Engineer: This site mixes positively charged lysines with exposed hydrophobic side chains, spread over a helix, strands and loops, and one binder surface has to accommodate both. The target is the CRISPR-associated endonuclease Cas2 from Brachyspira, and the binder is an antibody Fv.

Target sequence: MNIKKEYTILIIYDISNDKTRNKIFHILSGYGHNIQKSAFLCILTNLVYKNMLLALNKIRIEETDSICIYKLFKFKSVIIGKQLNNLFDKNYIIL

Starting binder: VH: QITLKESGPTLVKPTQTLTLTCTVSGFSLTDYDVHWIRQPPGKALEWLGVIEYNGDTEYNAAFMSRLTITKDNSKNQVVLTMNNMDPVDTATYYCAREADDDEELAYWGQGTLVTVSS VL: DIQMTQSPSSLSASVGDRVTITCKASQDILIFLAWYQQKPGKAPKLLIYDATNRYTGVPDRFSGSGYGTDFTFTISSLQPEDIATYFCQQYLSKPFTFGQGTKLEIK

This is the structural model for those sequences.
Amino acid sequence: MNIKKEYTILIIYDISNDKTRNKIFHILSGYGHNIQKSAFLCILTNLVYKNMLLALNKIRIEETDSICIYKLFKFKSVIIGKQLNNLFDKNYIIL
Amino acid sequence: QITLKESGPTLVKPTQTLTLTCTVSGFSLTDYDVHWIRQPPGKALEWLGVIEYNGDTEYNAAFMSRLTITKDNSKNQVVLTMNNMDPVDTATYYCAREADDDEELAYWGQGTLVTVSS
Amino acid sequence: DIQMTQSPSSLSASVGDRVTITCKASQDILIFLAWYQQKPGKAPKLLIYDATNRYTGVPDRFSGSGYGTDFTFTISSLQPEDIATYFCQQYLSKPFTFGQGTKLEIK
């Protein structure tokens, strides 16, 4: 069976302007799940990943702002505190 | 070890059809896309097309009217067919595989020179 | 189609020199740019992917930088074995397209 490869993508952003931050939030909501105030976790093919990057690249941000995008491979995670409801693969370790 | 090797005729007459076979080893054609690229002598590389892991194809519009890429997953073979060859199609033809995580072309065959002349 | 324009088309430098080659895309390609080395009669060898990352086994004198449309490839200290033609390639969208190449010679 031929299944398109998907990747786990973590997006973390630090945006000073409220309107700009809301635009980024709404764009990312079309691609994945909000897991922290300014963090999203997405499961995407390379094509959809490129489309997300193009959409984010159109947003003008200030010199002090950042959008960090991590393509994750074979990772484990630990959650301390509030549990996350996640529809994606469960790679978490709960302490 | 990942390898790709192009094979087929080295001399083709104008108007004839070129058929090249890329034989792969060290990976499954059901998991990776394979590309065809050519390089005319002394000129830039030209991307011809790709056959994807699932069998879908995409061709460079400049060649799509006469270009077909097929594969046989069980034989580890990818086949390039190009109709109506012309002397300007004289080039070294390569097959290449993408890297594990993205679409950069990390693994190349040694190439085969195809000369198109009378 | 996305056109890739390299400069210079050729250059000559001495062993130990810092060498810089530039590549310009006709539209925004983000980070989706690779650099290849090609020696005569050989297939291209991948050196840099995603604009800045060295491929496995590539010496650290090779580096890439840039984002969007303007990209730079650098050899920090030229070695005799670096005589080759160097190409950029975009892989944001198909058809994948290559720069015309920069032929590097040693004085």

Analyst: All the structures and outcomes here are computational predictions, not measurements. Numbering is sequential along each chain and follows no antibody scheme. Binder residues are marked heavy or light, and unmarked residues are the target's.

Engineer: Heavy Y53, in CDR-H2, rests against N2 and I3 in the target's N-terminal loop. Is binding preserved, improved or reduced following heavy Y53Q?

Analyst: Greatly improved, in the prediction, so this becomes the best design so far. The glutamine hydrogen-bonds to the I3 backbone. Salt bridges appear from heavy D56 to K4 and heavy D102 to K50, while light Y67 stops packing against N57 and light L92 loses its backbone bond to K50. A slim polar side chain probably suits the exposed loop backbone better than a bulky ring.

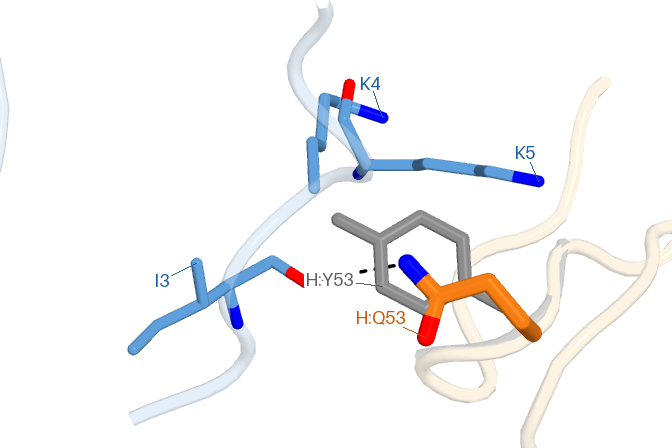
Heavy Y53Q near I3, K4 and K5, with the old binder laid onto the new pose, the old side chain gray, the new one orange and target residues blue. These views use one predicted model apiece and draw its polar contacts as dashes; only those that persist from model to model count as bonds in the text.

Engineer: Next is heavy D100E + light L30I + light L92I. Heavy D100 touches F73, light L30 lies against L53, L54 and N57 on the helix, and light L92 meets K50. Is my colleague right that this design binds more poorly?

Analyst: No, it is predicted to bind more strongly, and all three changes carry forward. Heavy E100 trades F73 for a backbone hydrogen bond to K5. Light I30 keeps both leucines but leaves N57, where light Y67 packs again, and light I92 adds L54. The loop bond or the extra hydrophobic contact may help, but their effects can't be separated.

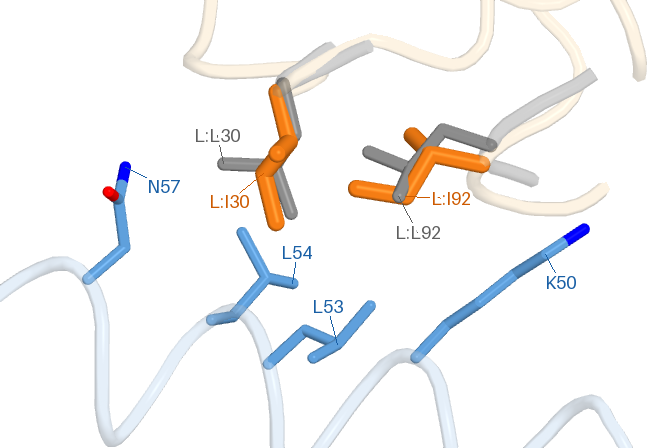
Light L30I + light L92I beside K50, L53, L54 and N57.

Engineer: I only have budget for designs that improve binding. Light Y91, in CDR-L3, hydrogen-bonds through its backbone to K50. Does light Y91P qualify?

Analyst: It doesn't; predicted binding falls sharply, and the tyrosine stays. No reliable bound arrangement emerges. Proline restricts the backbone and removes the ring, either of which could distort the loop that holds K50.

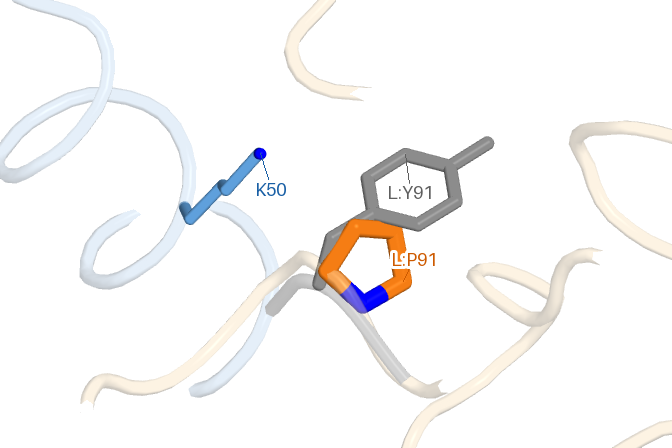
Light Y91P near K50, laid onto the earlier design's pose.

Engineer: Suppose the best design so far acquires heavy E52Y + heavy Q53N + heavy E103D + light I92L. Heavy E52 and heavy E103 form salt bridges with K4 and K50 respectively, heavy Q53 bonds to the I3 backbone, and light I92 touches K50 and L54. Which way does binding move?

Analyst: Downward, by prediction, so these are dropped. Heavy N53 and light L92 keep their predecessors' contacts, and heavy D103 holds K50 while adding N46. Heavy Y52 finds no lasting partner. Losing its bridge to K4 is a plausible cause, though the other changes may contribute.

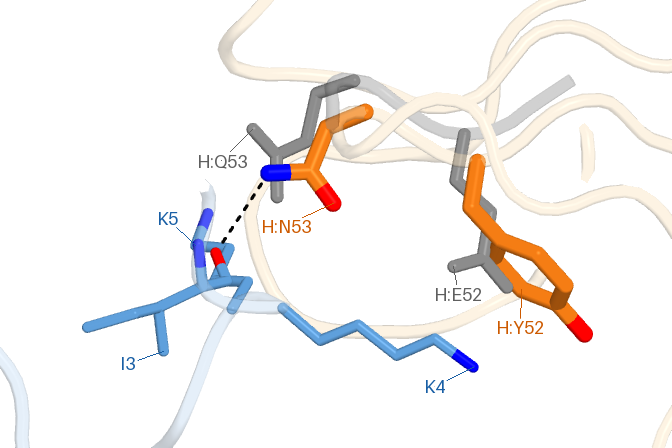
Heavy Q53N + heavy E52Y beside I3, K4 and K5.

Engineer: Heavy E103, in CDR-H3, pairs with K50. What would you anticipate from heavy E103Y?

Analyst: A steep decline in computed binding, so the glutamate remains. The binder can't be placed with confidence. Tyrosine presumably fails to balance the lysine's charge, and its ring may crowd the site.

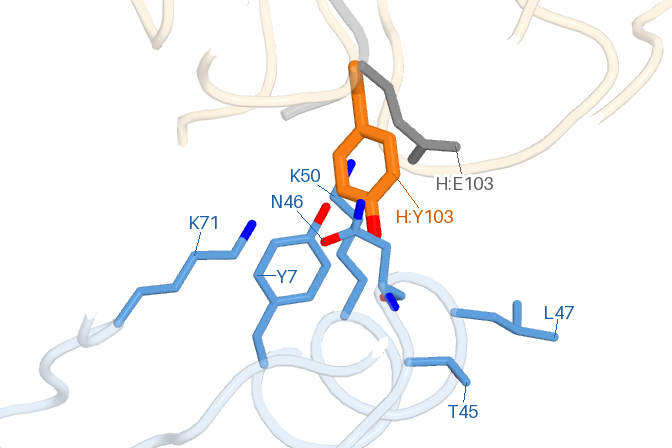
Heavy E103Y, laid onto the earlier design's pose, near Y7, N46, K50 and K71.

Engineer: Light F32, in CDR-L1, sits against K50 and L53. Is light F32K enhancing, neutral or detrimental?

Analyst: Detrimental to predicted affinity, and it is not kept. The lysine only grazes Y49 and L53, and heavy D102 loses its bridge to K50. A flexible, charged chain likely covers this hydrophobic patch less well than a ring.

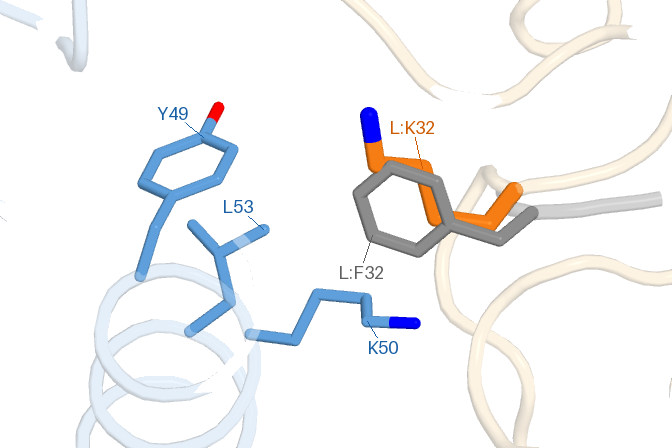
Light F32K beside Y49, K50 and L53.

Engineer: Heavy N54 touches and hydrogen-bonds to N2, heavy G55 has no stable contact, and heavy D102 bridges K50 and K71. Does heavy N54S + heavy G55K + heavy D102I preserve, improve or reduce binding?

Analyst: It greatly reduces modelled binding, so none carries forward. Heavy S54 touches N2 without the hydrogen bonds, and neither heavy K55 nor heavy I102 engages the target. Removing an acid and adding a base probably works against a surface so rich in lysine.

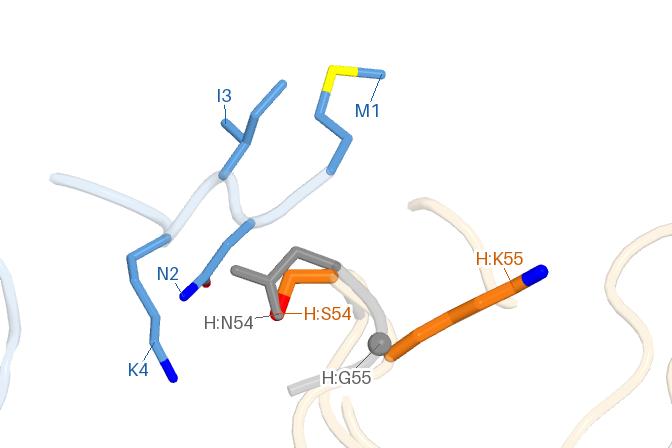
Heavy N54S + heavy G55K beside M1, N2, I3 and K4.

Engineer: My colleague expects weaker binding from heavy D101W + light F32S + light I92Q. Heavy D101 has a backbone bond to K71 and touches F73. Light F32 covers K50 and L53, and light I92 covers K50 and L54. Your opinion?

Analyst: The prediction agrees with your colleague, by a wide margin, and the design is set aside. Heavy W101 keeps the same contacts. Light S32 merely brushes K50, while light Q92 bonds to the K50 backbone but leaves L54. Thinner hydrophobic cover on the helix may explain the loss.

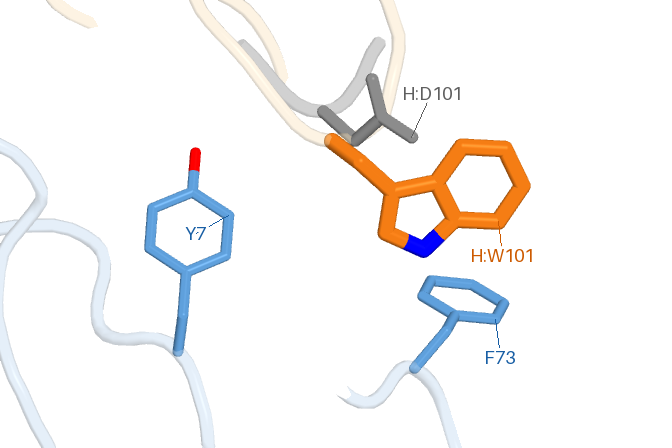
Heavy D101W beside Y7 and F73.

Engineer: Light F32V replaces the ring against K50 and L53 with a smaller hydrophobic group. Does it earn a place in my budget?

Analyst: It doesn't; expected binding goes down, and phenylalanine stays. Valine hardly reaches either residue, which suggests that this position needs size as well as hydrophobicity.

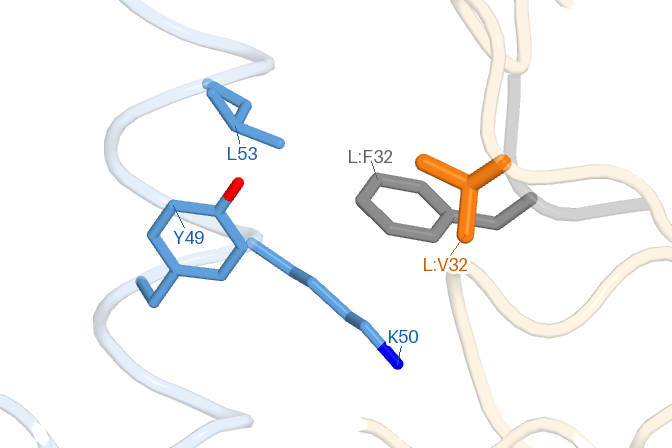
Light F32V beside Y49, K50 and L53.

Engineer: Imagine heavy E98Q + heavy D101E + light I30F + light I92L. Heavy E98 has no regular target partner, heavy D101 meets K71 and F73, light I30 touches L53 and L54, and light I92 touches K50 and L54. Where would binding go?

Analyst: Upward, in the model, making this the best design so far. Light F30 spans L53, L54 and N57, although light Y67 lets go of N57 and light L92 touches only K50. Heavy E101 keeps the aspartate's contacts, and heavy Q98 stays off the target. Heavy Q53 and heavy N54 now lean on K4, and heavy E100 gains a salt bridge to K5. Broader helix cover and a closer fit to the loop may both help, but no single change can take the credit.

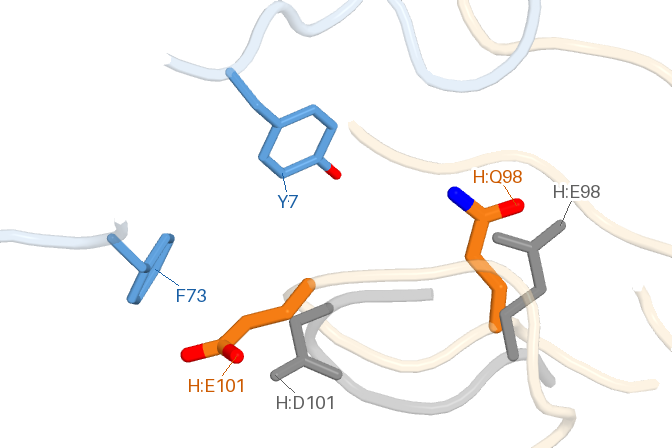
Heavy D101E + heavy E98Q, shown with Y7 and F73.

Engineer: Heavy E103 now touches N46 as well as pairing with K50. What do you expect from heavy E103D alone?

Analyst: A large predicted decline, so it is rejected. Aspartate keeps the K50 bridge and hydrogen-bonds to N46. Farther away, heavy E100 loses its K5 bridge and a backbone bond to Y7, and heavy Q53 leaves K4. I infer that reaching K50 with a shorter side chain shifts the binder at the expense of other contacts.

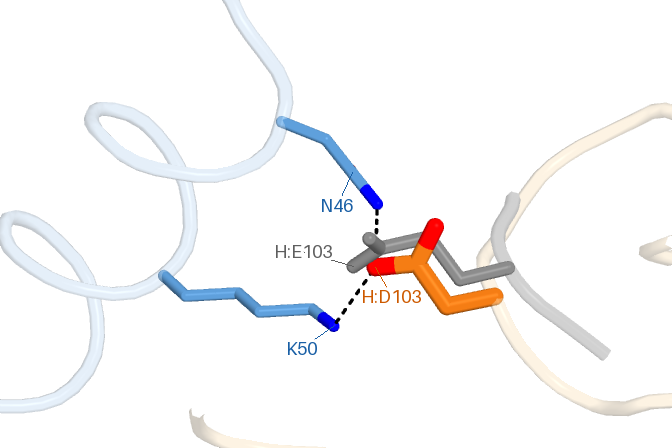
Heavy E103D beside N46 and K50.

Engineer: Heavy D56 skims K4, heavy D102 bridges K50 and K71, light D28 hydrogen-bonds to N57, and light L92 rests on K50. How would you classify heavy D56I + heavy D102G + light D28S + light L92D?

Analyst: Strongly detrimental to computed affinity, and nothing is kept. There is no dependable complex to inspect. The changes remove side chains that serve K50, K71 and N57, and any of those losses could matter.

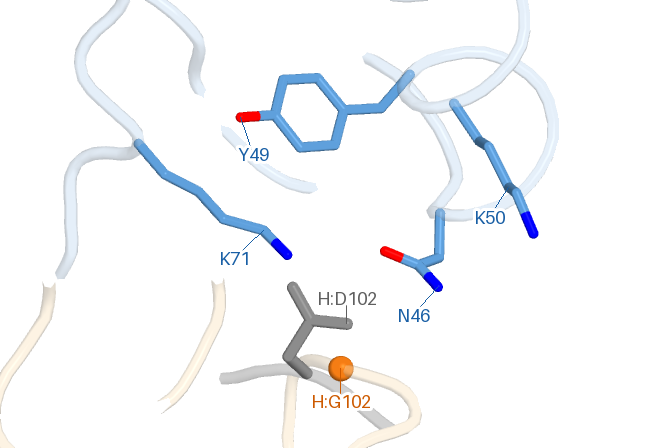
Heavy D102G beside N46, Y49, K50 and K71.

Engineer: Heavy Q53 bonds to the I3 backbone and touches I3 and K4, heavy E101 meets K71 and F73, and light F96 has no consistent contact. Does binding hold, rise or fall with heavy Q53Y + heavy E101D + light F96L?

Analyst: It is predicted to fall a long way, so the best design so far stands. Heavy Y53 moves over to K5, bonding to its backbone, and heavy E100 loses both its bond and its bridge there. Heavy D101 keeps the glutamate's contacts. The ring may disturb the fit to the loop, consistent with heavy Y53Q earlier, though it isn't isolated here.

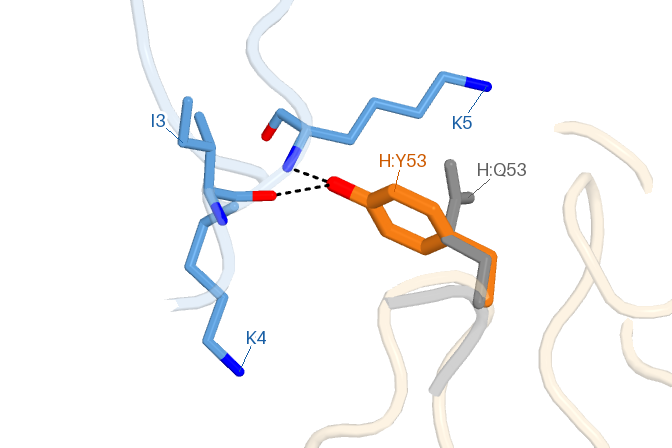
Heavy Q53Y near I3, K4 and K5, with the old binder laid onto the new pose.

Engineer: My colleague thinks heavy T30D + heavy N54H + heavy D102L + light L92E weakens binding. Heavy T30 makes no firm contact, heavy N54 touches N2 and K4, heavy D102 pairs with K50 and K71, and light L92 touches K50. Do you agree?

Analyst: Yes, modelled binding is far weaker, and the design is discarded. Its placement is uncertain, so I can only suspect that swapping the acidic and hydrophobic groups around K50 leaves each poorly matched.

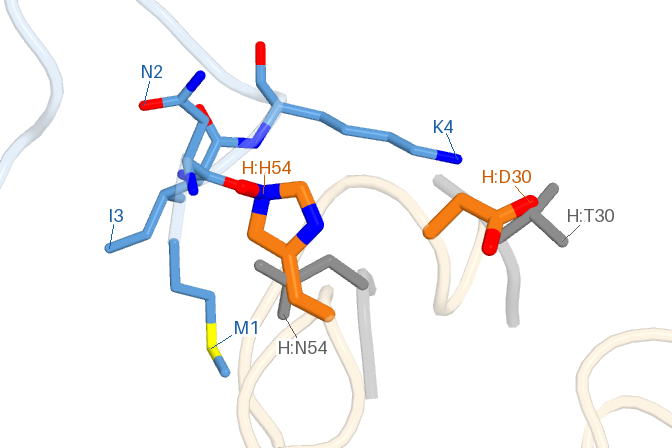
Heavy N54H + heavy T30D, shown with M1, N2, I3 and K4.

Engineer: Is heavy E52Y + heavy D102N + light L92D worth funding? It replaces the acid paired with K4, the acid paired with K50 and K71, and the leucine against K50.

Analyst: No; predicted binding drops steeply, so those residues stay. No convincing bound structure appears. Asparagine has roughly aspartate's shape without its charge, so lost salt bridges are one possible cause, alongside the lost leucine.

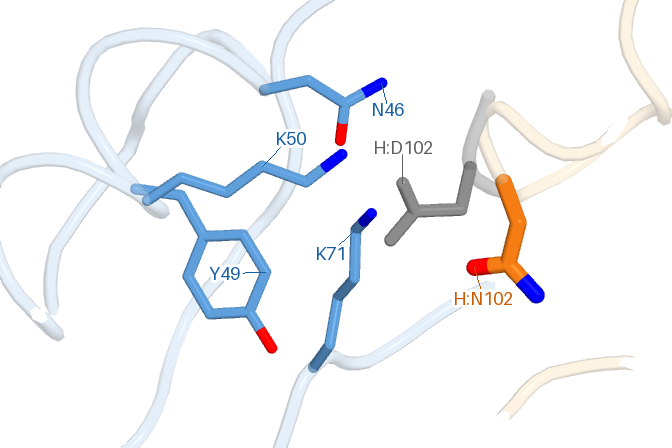
Heavy D102N, laid onto the earlier design's pose, near N46, Y49, K50 and K71.

Engineer: Suppose we take heavy E52W + heavy D56Q + heavy E101L + heavy D102S. In that order, the old residues bridge to K4, skim K4, meet K71 and F73, and bridge K50 and K71. Which direction does binding take?

Analyst: Far downward, by prediction, and none is adopted. Heavy L101 keeps the backbone bond and nestles against Y7, K71 and F73. But heavy W52 has no stable contact, heavy Q56 and heavy S102 make only glancing ones, and heavy E100 loses its K5 bridge. The added packing apparently can't repay the removal of four acids.

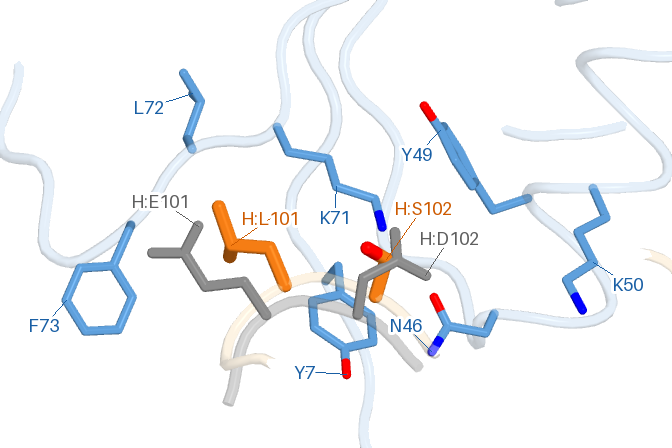
Heavy E101L + heavy D102S near Y7, N46, K50, K71 and F73.

Engineer: What do you anticipate from heavy D56P + heavy D102N + light L92Y? The old residues supply the faint K4 contact, the bridges to K50 and K71, and packing against K50.

Analyst: A severe decline in computed binding, so the best design so far is unchanged. The model doesn't settle on a pose. The missing charge, a stiffened CDR-H2 or a bulky ring beside K50 could each contribute.

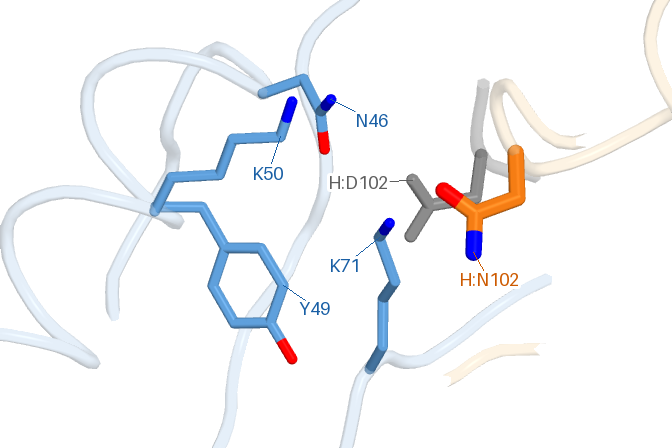
Heavy D102N beside N46, Y49, K50 and K71.

Engineer: Light L92D alone replaces the leucine lying against K50. Enhancing, neutral or detrimental?

Analyst: Highly detrimental to predicted affinity, so leucine stays. No trustworthy pose results. Lysine has a hydrocarbon stem as well as a charged tip, and this position probably needs to cover the stem. This change could by itself account for the decline of both earlier designs containing it, which weakens them as evidence about heavy D102.

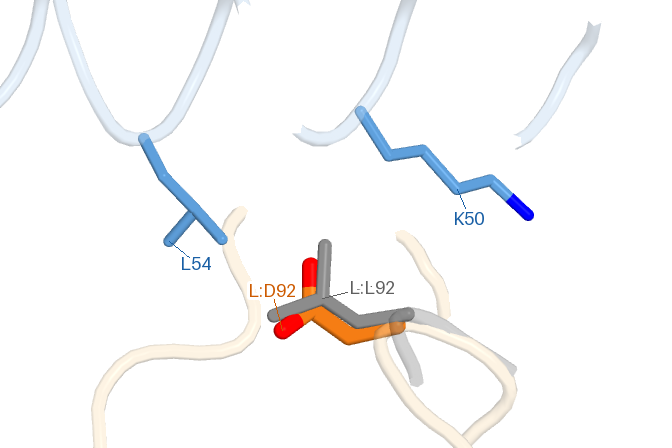
Light L92D near K50 and L54, laid onto the earlier design's pose.

Engineer: Which design is best overall?

Analyst: The one carrying heavy Y53Q + heavy E98Q + heavy D100E + heavy D101E + light L30F, with light L92 back at its starting residue. It is predicted to bind far better than the start, with moderate confidence in the interface.

Final binder: VH: QITLKESGPTLVKPTQTLTLTCTVSGFSLTDYDVHWIRQPPGKALEWLGVIEQNGDTEYNAAFMSRLTITKDNSKNQVVLTMNNMDPVDTATYYCARQAEEDEELAYWGQGTLVTVSS VL: DIQMTQSPSSLSASVGDRVTITCKASQDIFIFLAWYQQKPGKAPKLLIYDATNRYTGVPDRFSGSGYGTDFTFTISSLQPEDIATYFCQQYLSKPFTFGQGTKLEIK

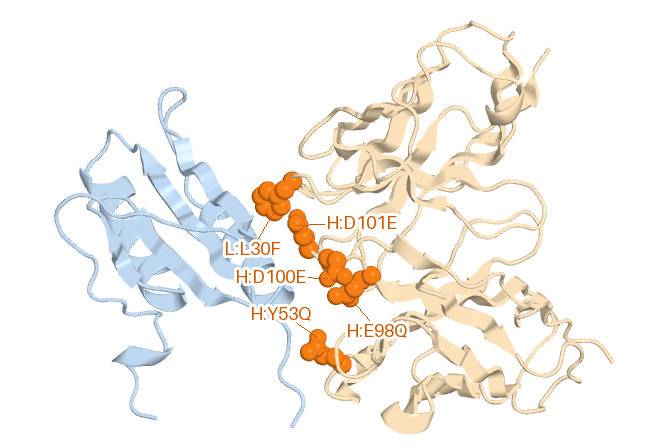
The whole final complex, with the target pale blue, the binder pale orange and side chains that differ from the start as orange spheres.

Engineer: What does this target want from a binder?

Analyst: The predictions favor heavy-chain acids facing the lysines: heavy E52 at K4, heavy E100 at K5, heavy D102 at K50 and K71, and heavy E103 at K50. The evidence is cleanest for heavy E103, where even aspartate fares much worse. Every design that replaces heavy D102 declines sharply, but always with other changes present. At the N-terminal loop, the predictions prefer heavy Q53, bonded to the I3 backbone, over tyrosine. Heavy E101 holds K71 through a backbone bond that survives several side chains.

On the helix, they favor hydrophobic cover from the light chain: a large ring at light F32, leucine or isoleucine at light 92 and, less certainly, a ring at light F30. Light D28 and the backbone of light Y91 add hydrogen bonds to N57 and K50. The predictions argue against stripping the bridging acids, putting proline at light 91, placing a small or charged residue at light 32, or putting an acid at light 92 just because a lysine is nearby.